# Minibinder substitutions against translation initiation factor IF-3

The target is translation initiation factor IF-3 from Mycoplasmoides.

Target sequence: MIQLAQNAKHPSKKEQKPLVNEQIAFNQFTLIDENSTNLGIVKMENALKLAQEKQLDLVLIAPNPTKPIVKLLDFGRYTYDLKRKKRQAKKNQTIIQTKEVVVKPTIAKHDLEFRAKQSKNWIEKGHHVKFIVRAFGRVSTRIELIEKVFDDFYQLVKDVVEIQKPLTASSKTMYAALLVPLKR

Starting binder: NEYVERIKRWLRQFERDRAFLRRLLARYRREGDAERAAETEHKIRMVGMLIRIAQKYLPHAEREAAQ

Folding the sequences together gives this model.
Amino acid sequence: MIQLAQNAKHPSKKEQKPLVNEQIAFNQFTLIDENSTNLGIVKMENALKLAQEKQLDLVLIAPNPTKPIVKLLDFGRYTYDLKRKKRQAKKNQTIIQTKEVVVKPTIAKHDLEFRAKQSKNWIEKGHHVKFIVRAFGRVSTRIELIEKVFDDFYQLVKDVVEIQKPLTASSKTMYAALLVPLKR
Amino acid sequence: NEYVERIKRWLRQFERDRAFLRRLLARYRREGDAERAAETEHKIRMVGMLIRIAQKYLPHAEREAAQ
């Protein structure tokens, strides 16, 4: 069985190029014309003549030895359309990343609102947000400031996130929480 | 709802942790270990913050789950 080739290389299975024109190893096959009309079983010689007359190619679509199927089409356009479909499917995949938002407890309201908007955009795309509070010097002992900045941030994003990991100390100067998209 | 149950589990765990830390603090004070007592007092305050956060956000999570 012959698979249509993609031009990308991987360490896994090799993709085969489609067989075209004289490369097709069948003397006769079911021929589908350029308008998707089934022309029935056709000998290779007649199929090649028809392809030349229409300035098109014969492409082996189904390599089943008992019922090979060949389609009359523009091979360059066909391979372009296959590559385009694969690129679109890959583009639609979402890779979940964890985005870090680092703030001091003394962050200005406007800056916190910007971080919240940025975080909401990431959450809408399915990403996770690690919210990190860095507290240095005397601020590191003022847990009410750490609590307030987290609460202020959470109030801005609460309608789109769940807290996956609660705000906990990751060091003497850092507190982190993990926020994920809210399940509905 | 899984999120609501997650917050409830946190609240139960934090309350157990605070109770344990309070017993530990009492021990360090009896032993005169002022450094470890101070560290334990800080941990109690941190767990208290976590309890307040969980208590504040649980009603919101319950309202979202009811919709």

None of these binders has been made or tested, so all structures and binding outcomes are computed predictions.

## Trial 1

Q: Binder Glu64, in helix 2, lies near the like-charged target Asp159. Would Glu64 to Ser make the binder better?

A: Probably not; predicted binding looks unchanged. Serine makes no lasting contact, and the repulsion it removes seems unimportant. The starting binder remains the parent sequence, the best design so far.

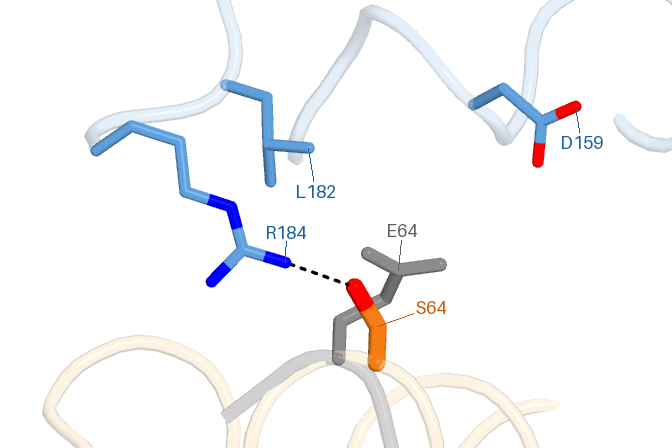
Glu64 to Ser, with the old side chain gray, the new one orange, and target Asp159, Leu182 and Arg184 blue. The close-ups each come from a single predicted structure, whose polar contacts are dashed; the text follows the consensus of the predictions, so the two can differ.

## Trial 2

Q: Binder Leu50, in helix 2, rests against target Leu167 and Thr168. True or false: the Leu50 to Gln variant and the parent sequence are predicted to bind about equally?

A: False; the variant is predicted to bind far better. Glutamine hydrogen-bonds to Thr168 and the backbone of Leu167, probably satisfying polar groups that leucine can only cover. This becomes the parent sequence.

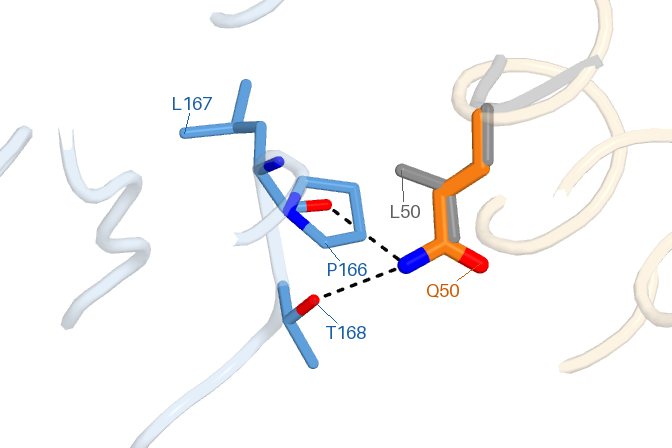
Leu50 to Gln, with target Pro166, Leu167 and Thr168.

## Trial 3

Q: Binder Tyr3, in helix 1, touches target Glu162 and Ile163 and hydrogen-bonds to Tyr154 and the Ile163 backbone. If I order Tyr3 to Arg, should I expect better or worse binding?

A: Worse; predicted binding drops. Arginine keeps only the Glu162 contact, and other interactions fade, including binder Glu2's salt bridge to target Lys183. A flexible chain probably fills this site less well than a ring.

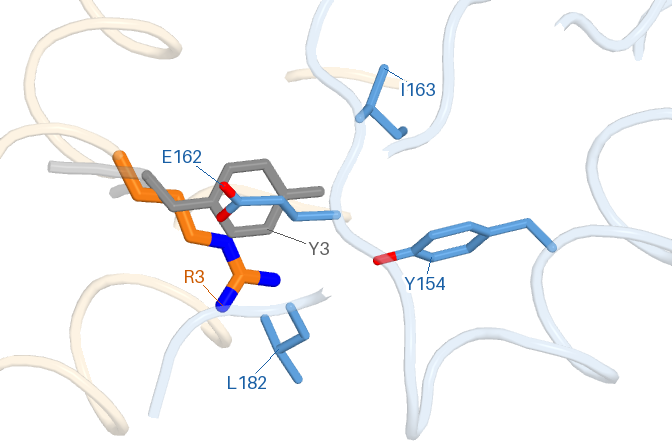
Tyr3 to Arg, with target Tyr154, Glu162 and Ile163.

## Trial 4

Q: Binder Arg6, in helix 1, forms a salt bridge with target Glu162 and a hydrogen bond to the Ile163 backbone. Could you say whether the binder attaches better after Arg6 to Leu?

A: No, it is predicted to attach far less well. Leucine only grazes target Ile163 and Gln164, and binder Tyr57 loses its contact with Ile163. The likely cause is that leucine can supply neither of arginine's polar bonds.

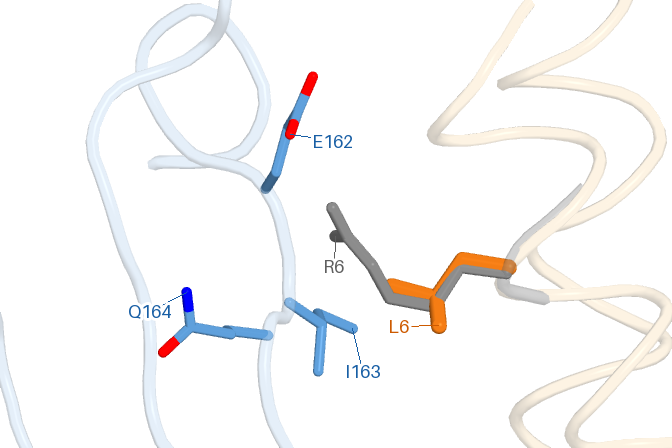
Arg6 to Leu, with target Glu162, Ile163 and Gln164.

## Trial 5

Q: Binder His60, in helix 2, leans on Lys158 in a target loop. Does His60 to Asp strengthen binding?

A: No, computed binding stays about the same. Aspartate hardly reaches Lys158 despite their opposite charges, which suggests that the histidine contact contributes little. The substitution is not kept.

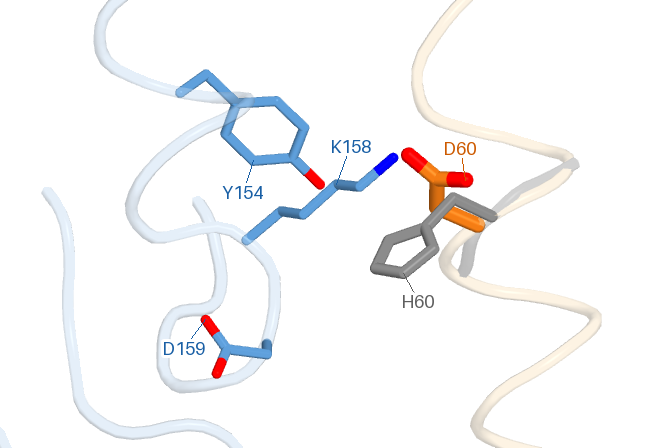
His60 to Asp, with target Tyr154, Lys158 and Asp159.

## Trial 6

Q: Binder Trp10, in helix 1, lies across target Ile163, Gln164, Lys165 and Pro166. Binder Tyr57, in helix 2, sits against target Phe150, Tyr154 and Ile163 and hydrogen-bonds to Asp151. Would you expect Trp10 to Phe plus Tyr57 to Gln to destabilise the complex?

A: Yes, it is predicted to be far less stable. The variant cannot be placed reliably on the target, so its contacts are unknown. Reduced aromatic surface is a plausible cause, but the two substitutions' effects cannot be separated.

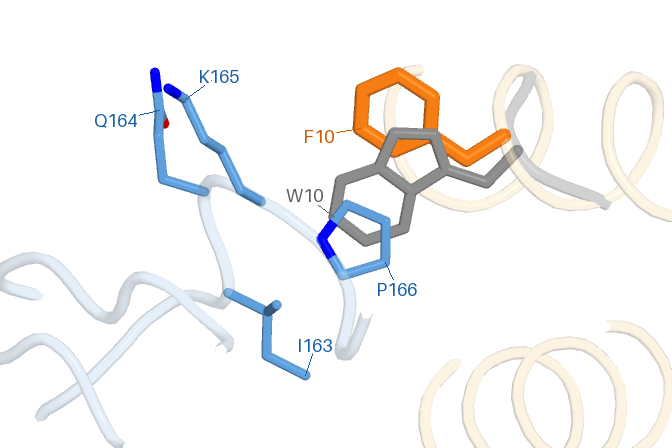
Trp10 to Phe, laid onto the earlier design's pose, with target Ile163 through Pro166.

## Trial 7

Q: Binder Lys56, in helix 2, lies against target Asp151 and forms a salt bridge with it. Would Lys56 to Thr improve the binder?

A: Probably not; modelled binding looks worse. Threonine has no persistent target contact, and binder Tyr3 loses its hydrogen bond to target Tyr154. A short, neutral side chain presumably cannot replace lysine's reach and charge.

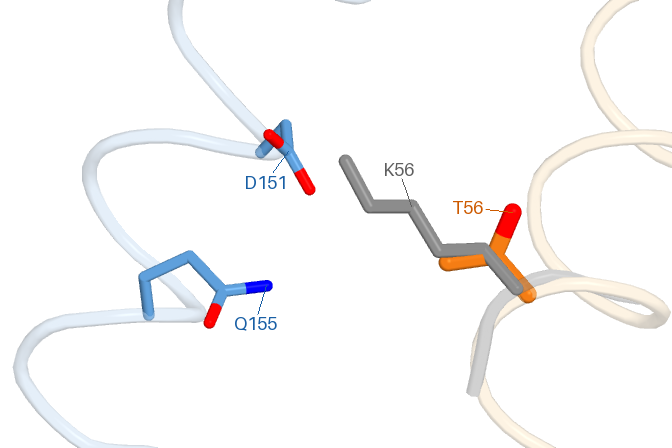
Lys56 to Thr, with target Asp151 and Gln155.

## Trial 8

Q: Binder Trp10 covers the target stretch from Ile163 to Pro166. True or false: Trp10 to Lys leaves predicted binding about equal to that of the parent sequence?

A: False; predicted binding is far worse. No dependable bound arrangement emerges, so new contacts cannot explain the result. Lysine probably lacks the broad, flat face needed to cover this stretch.

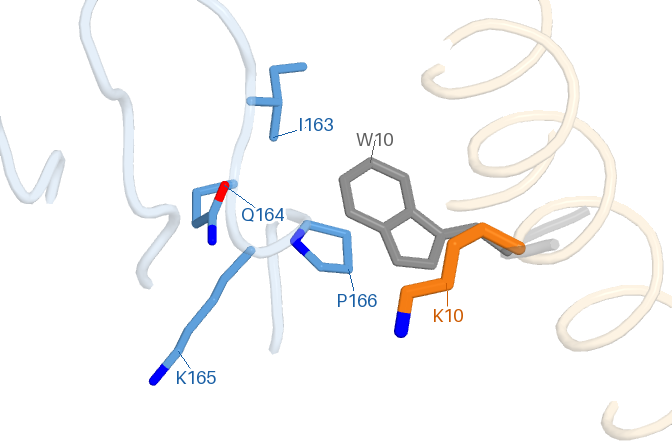
Trp10 to Lys, laid onto the earlier design's pose, with target Ile163 through Pro166.

## Trial 9

Q: Binder Tyr3 contacts target Glu162 and hydrogen-bonds to Tyr154 and the Ile163 backbone. I'm considering ordering Tyr3 to Trp. Is it expected to bind better or worse?

A: Neither; the prediction is about the same, and tyrosine stays. Tryptophan loses the hydrogen bonds but lies against target Glu162 and Leu182, while binder Arg6 and Glu64 gain contacts with target Gln164 and Leu182, respectively. This packing may compensate in a way that arginine at position 3 cannot.

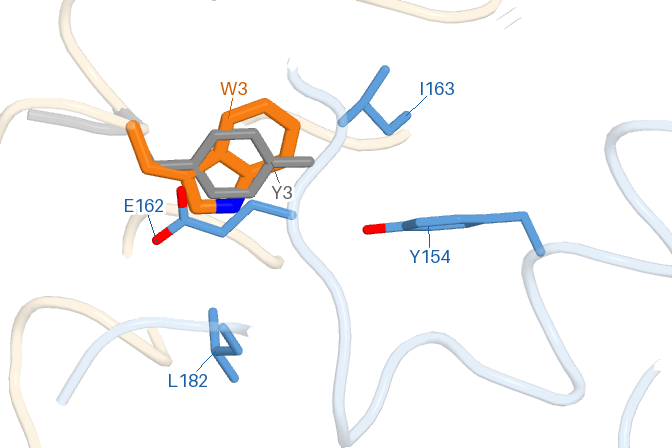
Tyr3 to Trp, with target Tyr154, Glu162, Ile163 and Leu182.

## Trial 10

Q: Binder His60 touches target Lys158. Could you tell me whether the binder attaches better after His60 to Trp?

A: No, it is predicted to attach about as before, so histidine stays. Tryptophan touches target Lys158 and Asp159, while binder Tyr57 trades its contact with target Ile163 for a hydrogen bond to Gln155. With small and large replacements both tolerated, position 60 seems peripheral.

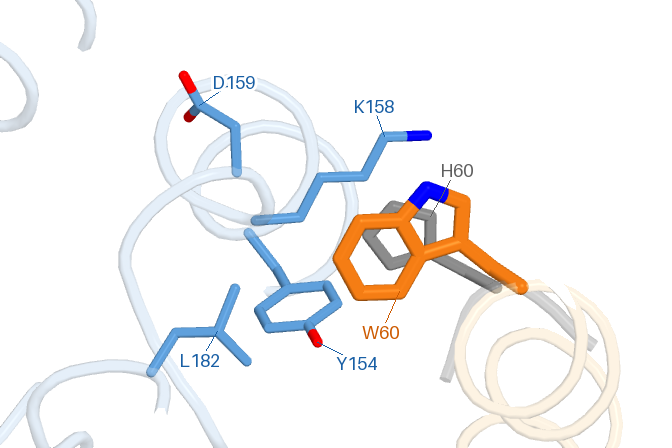
His60 to Trp, with target Lys158 and Asp159.

## Trial 11

Q: Binder Trp10 spans target Ile163 through Pro166, and binder His60 meets target Lys158. Does Trp10 to Gln together with His60 to Asp strengthen binding?

A: No, predicted binding gets far weaker. Asp60 forms a salt bridge with Lys158, but Gln10 only brushes Gln164 and Pro166, and binder Glu2, Tyr3 and Arg6 each lose a polar bond. Since His60 to Asp alone changes little, losing tryptophan is the likelier cause, perhaps because it steadies helix 1 on the target.

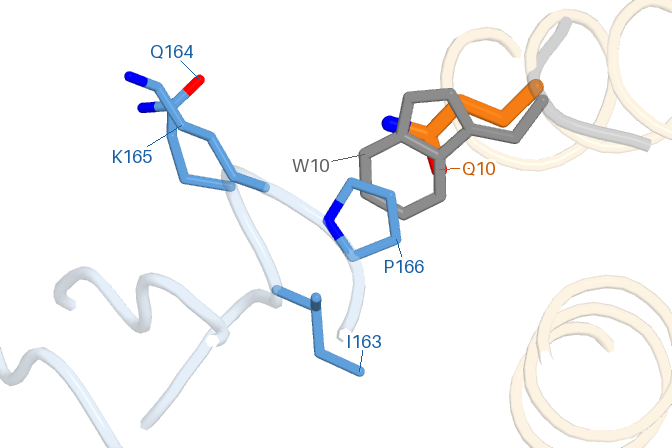
Trp10 to Gln, with target Ile163 through Pro166.

## Trial 12

Q: Binder Tyr57 nestles among target Phe150, Tyr154 and Ile163 and hydrogen-bonds to Asp151. Would you expect Tyr57 to Lys to destabilise the complex?

A: Yes, a large loss of stability is predicted. The binder's placement becomes too uncertain to assign contacts. Exchanging an aromatic ring for a charged chain probably suits this largely hydrophobic patch poorly.

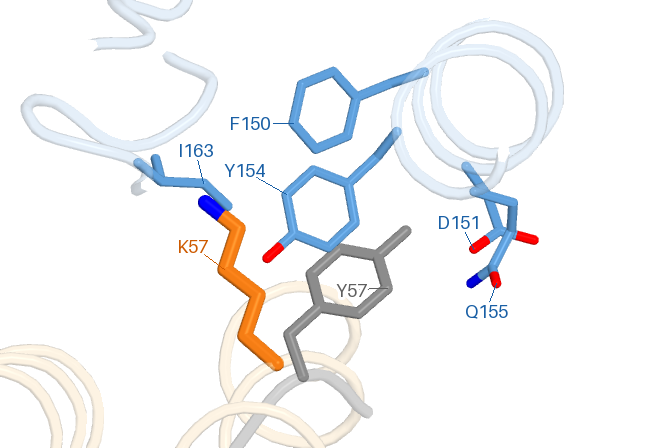
Tyr57 to Lys, laid onto the earlier design's pose, with target Phe150, Asp151, Tyr154 and Ile163.

## Trial 13

Q: In binder helix 2, Glu39 has no lasting target contact, and Met46 rests on target Tyr175. Would Glu39 to Asp plus Met46 to Val make the binder better?

A: Probably, yes; predicted binding improves. Asp39 forms a salt bridge with Lys172 in a target loop, and Val46 keeps the Tyr175 contact. The new charge pair, the more compact side chain or both could be responsible. Both substitutions join the parent sequence.

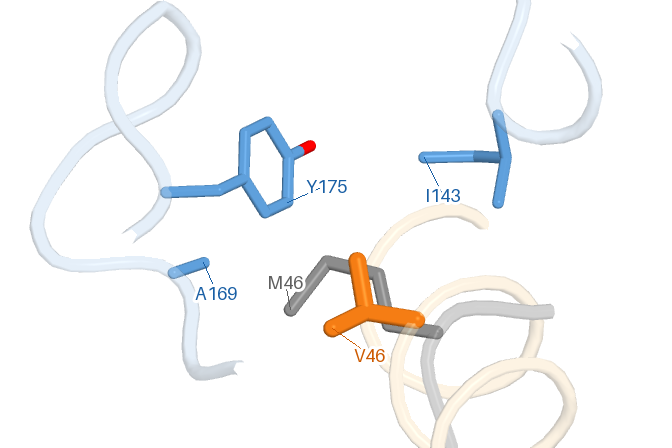
Met46 to Val, with target Ile143, Ala169 and Tyr175.

## Trial 14

Q: Binder Tyr3 engages target Tyr154, Glu162 and Ile163, while binder His42, in helix 2, touches target Ile143. True or false: Tyr3 to Arg with His42 to Asn is expected to bind about as well as the parent sequence?

A: False; it is predicted to bind worse. Arg3 touches target Glu162 and Leu182 without tyrosine's hydrogen bonds, Asn42 has no stable contact, and binder Asp39 loses its salt bridge. Tyr3 to Arg is unfavorable alone in trial 3 and may explain the drop, leaving the role of Asn42 unclear.

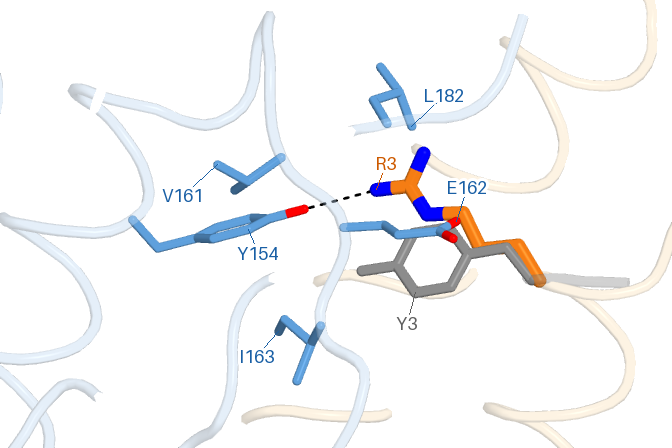
Tyr3 to Arg, with target Tyr154, Glu162, Ile163 and Leu182.

## Trial 15

Q: Binder Phe14, in helix 1, lies against target Pro166. Before I order Phe14 to Leu, should I expect better or worse binding?

A: Worse; computed binding drops. Leucine does not maintain the proline contact, and a new hydrogen bond from binder His60 to the backbone of target Lys158 apparently fails to compensate. Aromatic faces often stack well on proline rings, which may explain the preference.

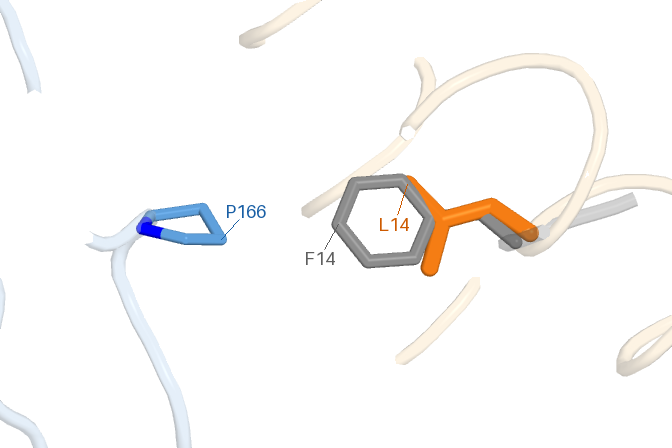
Phe14 to Leu, with target Pro166.

## Trial 16

Q: Binder Ile53, in helix 2, contacts target Phe150 and Leu167. Could you say whether the binder attaches better after Ile53 to Leu?

A: Yes, it is predicted to attach better. Leucine keeps both contacts and also reaches target Glu147. Branching farther from the backbone may fit this surface better, and it generally favors a helix. The substitution is kept.

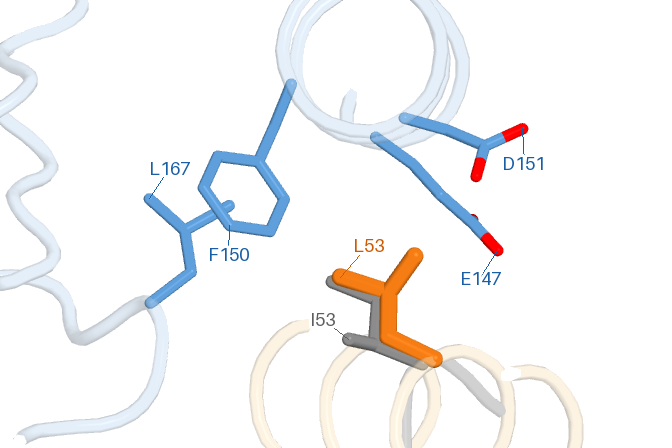
Ile53 to Leu, with target Glu147, Phe150 and Leu167.

## The best design

The best design combines Glu39 to Asp, Met46 to Val, Leu50 to Gln and Ile53 to Leu. It is predicted to bind far better than the starting binder, and its interface is modelled with confidence.

Final binder: NEYVERIKRWLRQFERDRAFLRRLLARYRREGDAERAADTEHKIRVVGMQIRLAQKYLPHAEREAAQ

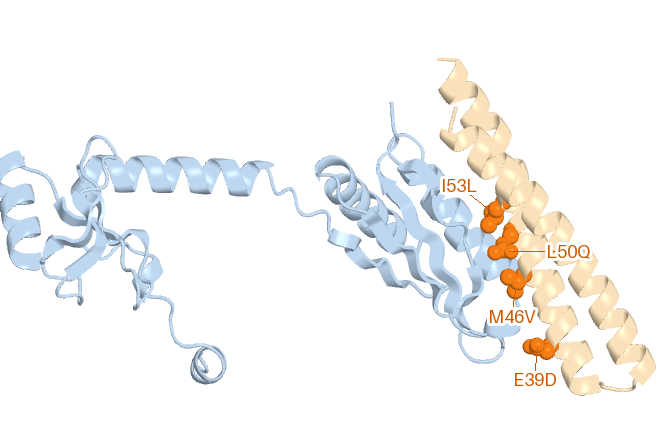
The final complex, with the target pale blue, the binder pale orange and the side chains that differ from the start as orange spheres.

## What this target wants from a binder

On binder helix 1, the predictions favor aromatic side chains along target Glu162 through Pro166: tyrosine or tryptophan at position 3, tryptophan at 10 and phenylalanine at 14. They also favor Arg6, which pairs a positive charge with a backbone hydrogen bond.

On helix 2, they favor aromatic Tyr57 and aliphatic Leu53 around target Phe150, positive Lys56 opposite target Asp151, and polar Gln50 to bond with target Thr168 and the Leu167 backbone. Binder Asp39 and Val46 are supported only as a pair, while positions 60 and 64 appear tolerant.

The predictions argue most strongly against replacing binder Trp10 or Tyr57 with flexible polar chains, or placing leucine at the hydrogen-bonding positions 6 and 50. They also disfavor arginine at 3, leucine at 14 and threonine at 56.